# Substitutions in a minibinder against a zinc finger CGNR domain-containing protein

The target is a zinc finger CGNR domain-containing protein, or possibly one domain of it.

Target sequence: MNERLPAPGGLALVEALVNTVDLGSGRDELDTPRARQRLGIAEDDLDAVRELRESLRATCLAHAGHPPHRPVTPLGDLLARAPLYIAVDPRDGSARLTPAEDGPLLSRVAAAVAQALTEGTWERLKACELPECHWAFYDRSPAGRGRWCSMSVCGARAKMRRYRAKGA

Starting binder: STPKERRNRANSALFEESVEYAQLQVELKSFSSDHQYQSIVETLDGIERLAKKVKDEKIRSKGMASVAELRKQAKEKYEAGKRAAQ

The two are predicted to dock like this:
């Protein structure tokens, strides 16, 4: 039942961004021009986007109750650079949070987080408990206590480590 | 609308969004690592199971054609990466 489906709504972008790097191998897809073009990342923004990515990863770890994988800029400080405004439609009074500029990746991430807060989905975006992994995943488990991005790979590794530790 | 109609629309939306996500992943990733490849395979498997809940035949058929192409592309990238590493 806990299928590896993407995070709902705008969180799919956040999940995709966090997963552009493999912490185990160090391979970073943001080093390629195609990935930067696809995500709409200007060359002079690349260092800032990498920091945003790791601040998001640390936040996803915190959603699962884990410390950050490394020192990071607090996510709130980064998102403050892309303020959101309340837009109200005068015809029906509907309202939404909207960025001042909707092209920049930082603005798109801020809007995605705001949407996730409205939908109650934000805290289910987590990062895998295994230190060599830390991939982002959306926890669809009934109790909301999912620990790994893949039960078949990372869950199995964690179970084997616990078995060996207890057998001593 | 009825609860059933709301569920049907939600299933179709999730399916289409999931296909778009998988397209993004296949575009972004090299699939050079086993973990990257396993991740996209698990995603595509999940989309395929979700397709069984999609009532609209056109949406289901279009999305499943995309899934088949994405499986092929991801596998080609993964195998190419394995050969380059040998």
């Amino acid at each position: 039942m806990n299928e590896r489906l993407p995070a709902p709504g705008g969180l799919a972008l956040v999940e995709a961004l966090v997963n552009t790097v493999d912490l185990g191998s160090g391979r970073d897809e943001l080093d390629t021009p195609r990935a930067r073009q696809r995500l709409g990342i200007a060359e002079d923004d690349l260092d800032a986007v990498r920091e945003l990515r790791e601040s998001l990863r640390a936040t996803c770890l915190a959603h699962a109750g884990h410390p950050p994988h490394r020192p990071v800029t607090p996510l709130g400080d980064l998102l403050a650079r892309a303020p959101l405004y309340i837009a109200v439609d005068p015809r029906d009074g509907s309202a939404r949070l909207t960025p001042a500029e909707d092209g920049p990746l930082l603005s798109r991430v801020a809007a995605a987080v705001a949407q996730a807060l409205t939908e109650g989905t934000w805290e289910r975006l987590k990062a895998c408990e295994l230190p060599e992994c830390h991939w982002a995943f959306y926890d669809r488990s009934p109790a909301g206590r999912g620990r790994w991005c893949s039960m078949s790979v990372c869950g199995a590794r964690a179970k084997m480590r616990r078995y060996r530790a207890k057998g001593a | 609308s009825t609860p059933k109609e709301r569920r049907n629309r939600a299933n179709s939306a999730l399916f289409e969004e999931s296909v778009e996500y998988a397209q993004l992943q296949v575009e972004l990733k090299s699939f050079s690592s086993d973990h990257q490849y396993q991740s996209i395979v698990e995603t595509l498997d999940g989309i395929e199971r979700l397709a069984k809940k999609v009532k609209d035949e056109k949406i289901r058929s279009k999305g499943m054609a995309s899934v088949a192409e994405l499986r092929k592309q991801a596998k080609e990238k993964y195998e190419a990466g394995k050969r380059a590493a040998q």

All structures and binding outcomes here are computed predictions, untested by experiment.

## S30G

With S30G, is binding to the target tightened or loosened?

Prediction: Loosened, by the look of it. In the binder's loop, Ser30 hydrogen-bonds to target Arg27 and Glu29, whereas glycine only grazes Glu29. Losing those bonds probably explains the drop. The starting design remains the template, the best design so far and the basis of the next variant.

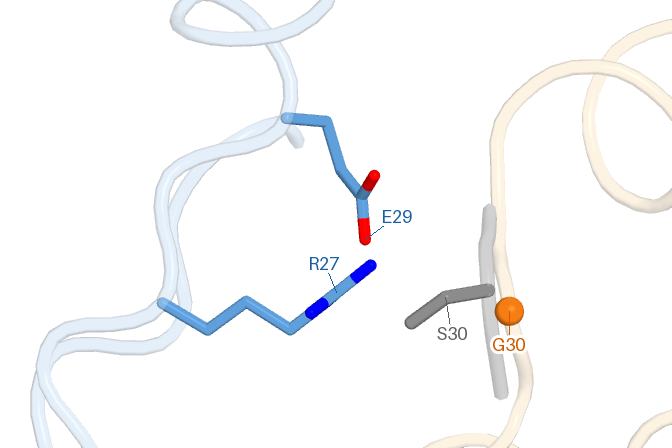
S30G beside target Arg27 and Glu29, with the old side chain gray, the new residue orange and target residues blue. These views use one predicted model apiece and draw its polar contacts as dashes; a bond that most other predictions lack is treated as absent in the text.

## S18W, K29Y and S30K

Are S18W, K29Y and S30K together favourable for binding?

Prediction: No, strongly unfavourable. In the template, helix 1 residue Ser18 rests on target Pro6, while loop residues Lys29 and Ser30 engage target Asn19, Arg27 and Glu29. The variant cannot be placed reliably. Added bulk or a positive charge near Arg27 could be responsible.

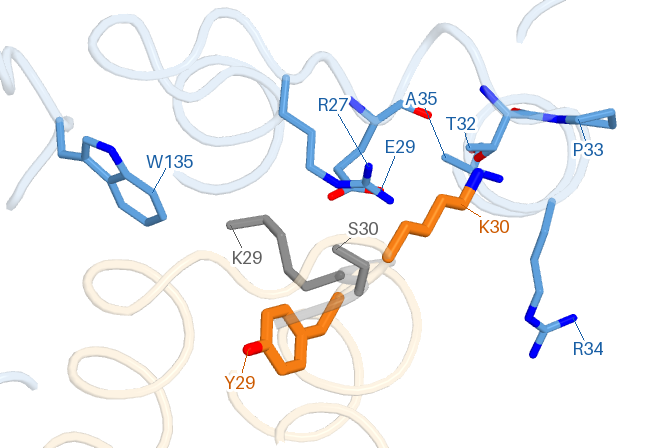
S30K and K29Y overlaid on the template's pose, near target Arg27, Glu29 and Trp135.

## S39A

How does the S39A variant bind compared with the template?

Prediction: About as well. This helix 2 position touches target Trp135 either way, and alanine also meets target Arg4. The serine hydroxyl seems dispensable here, but the substitution is not kept.

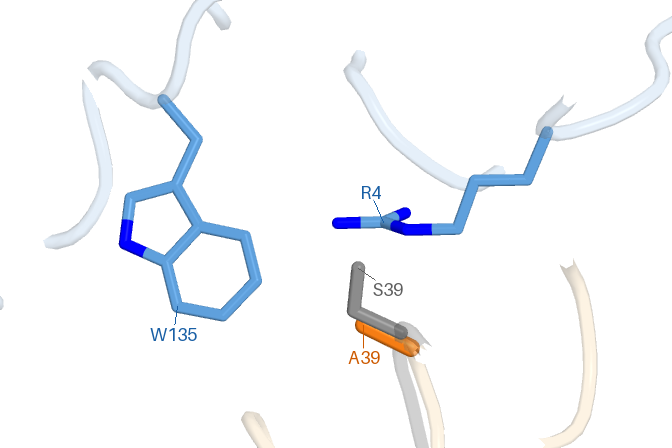
S39A with target Arg4 and Trp135.

## S39H, T43S and R49I

Do S39H, T43S and R49I tighten or loosen binding?

Prediction: Seemingly neither. Along binder helix 2, His39 keeps the contact with target Trp135 and adds Cys149 and Val153. Binder Ser43 preserves threonine's hydrogen bond to the target's Arg4 backbone, while position 49 trades a salt bridge with target Glu3 for packing against Met1. Gains and losses may cancel, and the template stands.

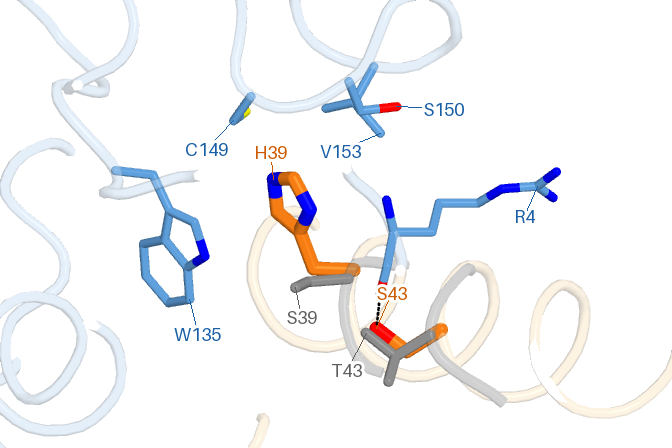
S39H and T43S with target Arg4, Trp135, Cys149 and Val153.

## S18G, K29R and R49K

Could you say whether S18G, K29R and R49K favour binding?

Prediction: No, they are unfavourable. Binder Gly18 scarcely reaches target Pro6, and binder Lys49 loses the salt bridge to target Glu3. In the loop, Arg29 hydrogen-bonds to the target backbone at Ala16 as well as Asn19, but no longer lies against Glu29. The individual effects cannot be separated.

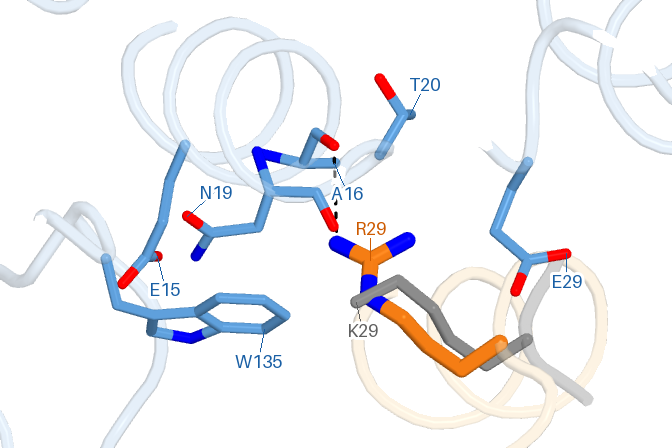
K29R with target Ala16, Asn19, Glu29 and Trp135.

## Y21L

How does the Y21L variant compare with the template?

Prediction: It binds far more weakly. Tyr21, on binder helix 1, lies against target Pro6, Glu15 and Ala16, and with leucine no dependable binding mode emerges. The broad aromatic ring probably covers this patch in a way that a shorter, branched side chain cannot.

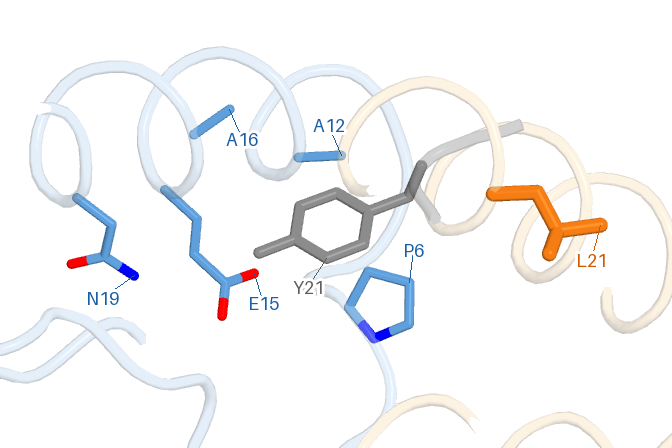
Y21L overlaid on the template's pose, near target Pro6, Glu15 and Ala16.

## L28P

With L28P, is binding tightened or loosened?

Prediction: Greatly loosened, it appears. Binder Leu28 nestles against target Ala35, Arg38 and Leu39, while the variant's placement is uncertain. Proline offers less hydrophobic reach and lacks a backbone amide hydrogen, so it may both remove packing and distort the end of helix 1.

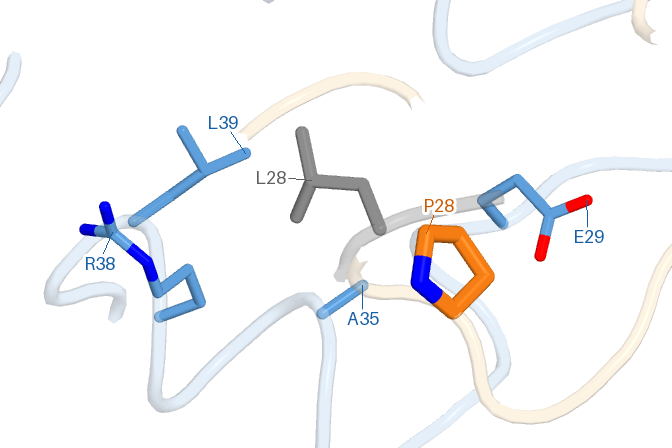
L28P overlaid on the template's pose, near target Ala35, Arg38 and Leu39.

## S30D, H35L and L50Y

Is the combination of S30D, H35L and L50Y favourable?

Prediction: Yes, strongly favourable. Binder Asp30 replaces serine's hydrogen bonds with a salt bridge to target Arg27. On helix 2, Tyr50 packs against target Leu5, which leucine hardly reached, while Leu35 gives up target Trp135 and only brushes Cys133, Cys149, Val153 and Cys154.

Elsewhere, binder Leu14 meets target Pro8, binder Glu17 bonds to the target's Gly9 backbone, and binder Lys29 forms a salt bridge with target Glu29. This variant alone cannot show which substitution matters most. All three enter the new template.

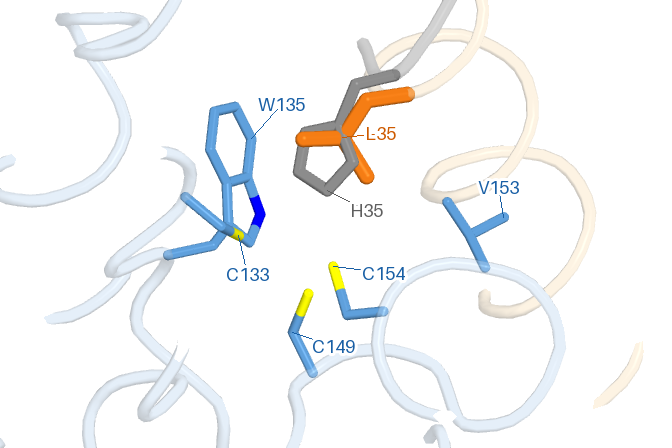
H35L with target Cys133, Trp135, Cys149, Val153 and Cys154.

## S32W

How does the S32W variant bind relative to the new template?

Prediction: Far more weakly. Loop residue Ser32 lightly touches target Arg27, but tryptophan finds no stable partner. Binder Asp30 loses its salt bridge to Arg27 and sits near the like-charged target Glu29, suggesting that the bulky ring pushes the loop out of register.

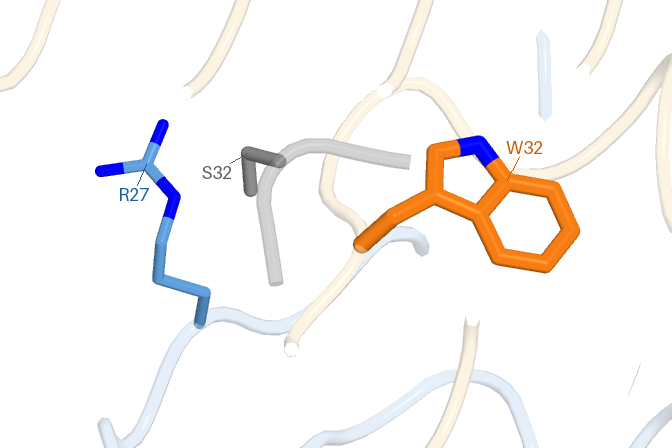
S32W with target Arg27.

## G46K

Does G46K tighten or loosen binding?

Prediction: It loosens it greatly. Gly46, on binder helix 2, just touches target Leu5, and the lysine variant has no trustworthy docked position. Glycine probably leaves room for the target's N-terminal segment, which a long, charged side chain would crowd.

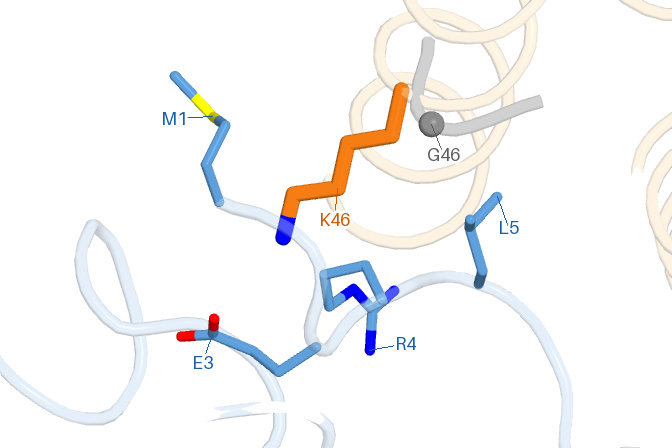
G46K with target Met1, Glu3, Arg4 and Leu5.

## E17L, L35F and E42Y

Are E17L, L35F and E42Y a favourable change?

Prediction: No, highly unfavourable. In the template, Glu17 on helix 1 bonds to the target's Gly9 backbone, and Leu35 makes only faint contacts. Glu42 on helix 2 forms a salt bridge with target Arg4 and hydrogen bonds with Ser150 and Ser152. Losing these polar links is a plausible cause, though the variant yields no reliable complex to inspect.

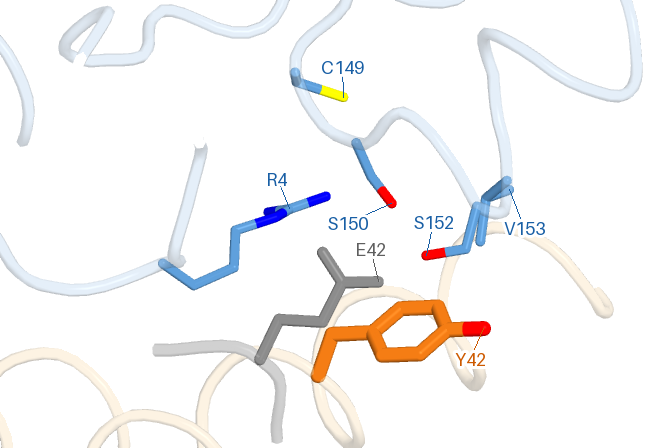
E42Y with target Arg4, Ser150 and Ser152.

## E27D, L28F and E42D

How does the variant with E27D, L28F and E42D bind?

Prediction: Far more weakly than the template. Binder Glu27 and Glu42 originally pair with target Arg38 and Arg4, and binder Leu28 fits against target Ala35 and Arg38. The variant's contacts are uncertain. Because the substitutions preserve charge and hydrophobic character, side-chain length or shape probably matters.

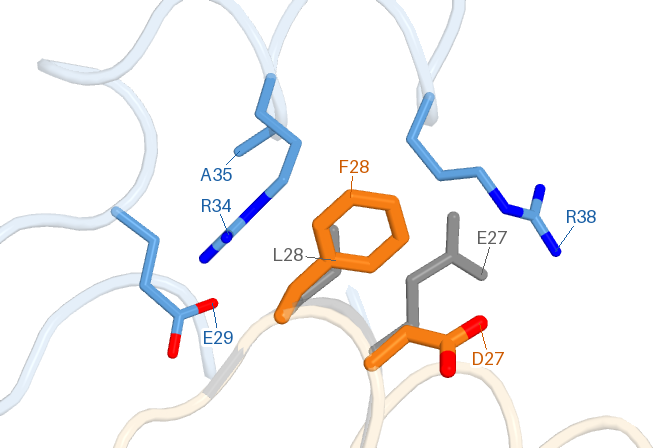
L28F and E27D overlaid on the template's pose, near target Arg34, Ala35 and Arg38.

## Y50L

With Y50L, is binding tightened or loosened?

Prediction: Seemingly neither. Restoring leucine reduces packing against target Leu5, while binder Glu27 gains a salt bridge to target Arg34 and binder Ser39 a hydrogen bond to target Arg4. Tyr50 therefore seems unnecessary for the earlier gain, although it stays in the template.

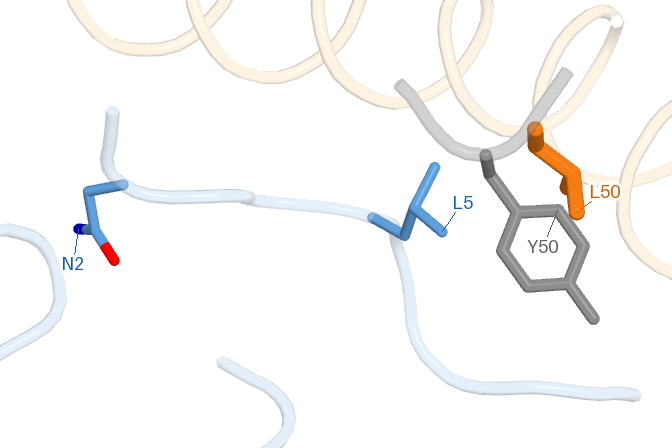
Y50L with target Asn2 and Leu5.

## L35H

Could you say whether L35H favours binding?

Prediction: Yes, it is favourable. Where leucine made only glancing contacts, the restored histidine rests against target Trp135, and binder Ser39 gains a hydrogen bond to target Arg4. Histidine's flat ring probably suits the indole better. His35 is carried forward into the template.

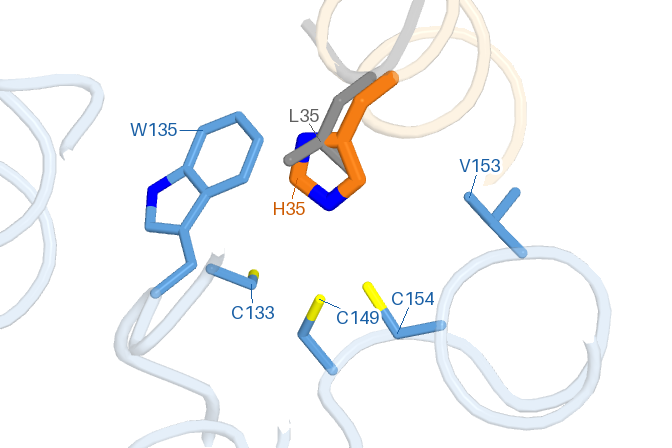
L35H with target Cys133, Trp135, Cys149, Val153 and Cys154.

## S18I, I47F and Y50I

How does the variant with S18I, I47F and Y50I compare with this template?

Prediction: It binds far more weakly. In the template, Ser18 touches target Pro6, while helix 2 residues Ile47 and Tyr50 meet target Leu5. No convincing complex emerges for the variant. Larger side chains at binder positions 18 and 47 may crowd this target segment.

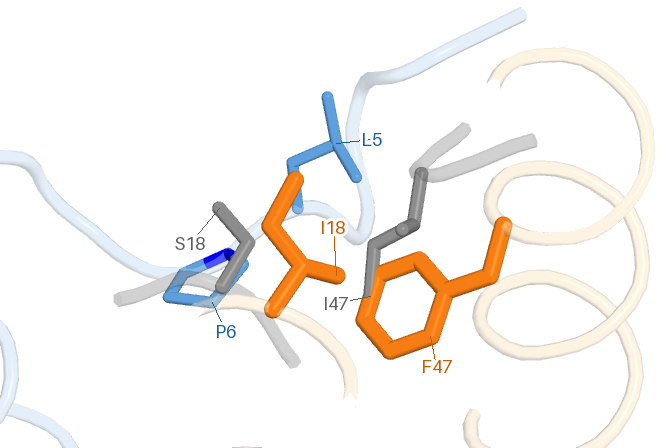
S18I and I47F with target Leu5 and Pro6.

## L14V, E17T and E27D

Do L14V, E17T and E27D tighten or loosen binding?

Prediction: They appear to loosen it. All three shorten side chains on binder helix 1. Val14 loses the packing against target Pro8, and Thr17 loses the bond to target Gly9. Binder Asp27 retains the salt bridge to target Arg38, so lost reach at the first two positions is the likelier explanation.

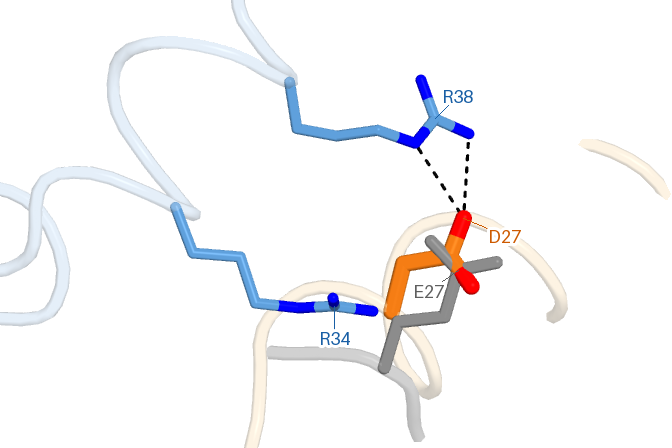
E27D with target Arg34 and Arg38.

## L14P, Y21I and L24M

Are L14P, Y21I and L24M favourable for binding?

Prediction: No, strongly unfavourable. Binder Pro14 loses contact with target Pro8 and may disturb helix 1. Binder Ile21 still meets target Pro6 and Ala12 but misses Glu15 and Ala16, consistent with a need for tyrosine's ring. Binder Met24 lies against target Arg38, as leucine does.

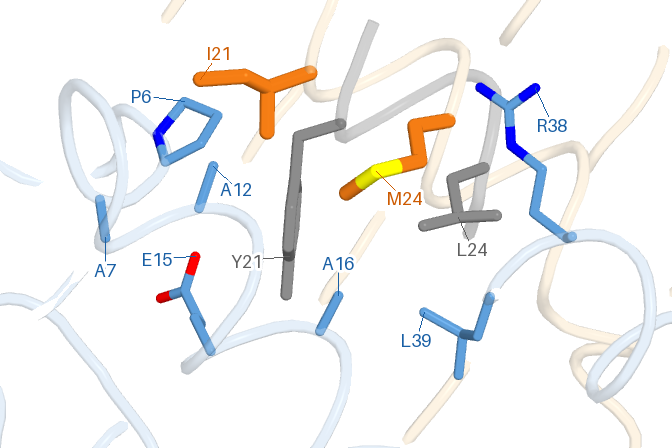
Y21I and L24M with target Pro6, Ala12, Glu15, Ala16 and Arg38.

## What does this target want from a binder?

The best design carries S30D and L50Y, with His35 restored. It is predicted to bind far better than the start, and its interface is modelled with confidence.

Final binder: STPKERRNRANSALFEESVEYAQLQVELKDFSSDHQYQSIVETLDGIERYAKKVKDEKIRSKGMASVAELRKQAKEKYEAGKRAAQ

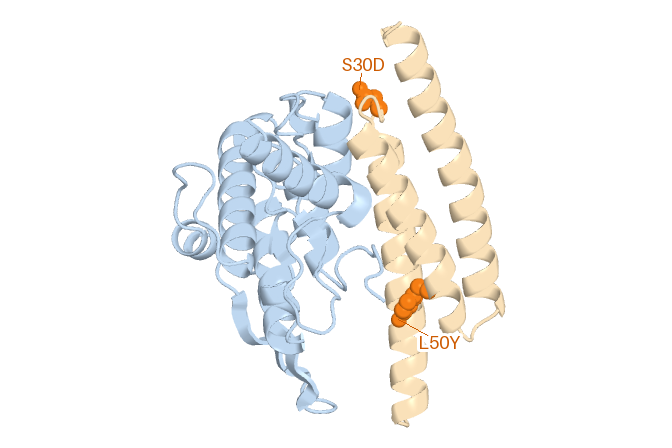
The final complex, with the target pale blue, the binder pale orange and the S30D and L50Y side chains as orange spheres.

In the binder's loop, the predictions favour complementary charges: Asp30 for target Arg27, and Lys29 for target Glu29. S30D is never tested alone, but it is the likeliest source of the gain, since reversing either companion substitution does no harm.

On helix 1, they favour aromatic Tyr21 across target Pro6, Ala12, Glu15 and Ala16, and aliphatic Leu28 against target Ala35 and Arg38. Binder Leu14 and Glu17 appear to supply the reach to target Pro8 and Gly9, while an acid at binder position 27 pairs with target Arg38.

On helix 2, they favour His35 against target Trp135, Glu42 linking target Arg4, Ser150 and Ser152, and tiny Gly46 beside target Leu5. Binder positions 39 and 50 tolerate some change.

The predictions argue against glycine at binder position 30, bulky side chains at 32 or 46, aliphatic replacements for Tyr21, and proline in helix 1. Enlarging positions 18 and 47 or replacing Glu42 also looks risky, though that evidence comes only from combined substitutions.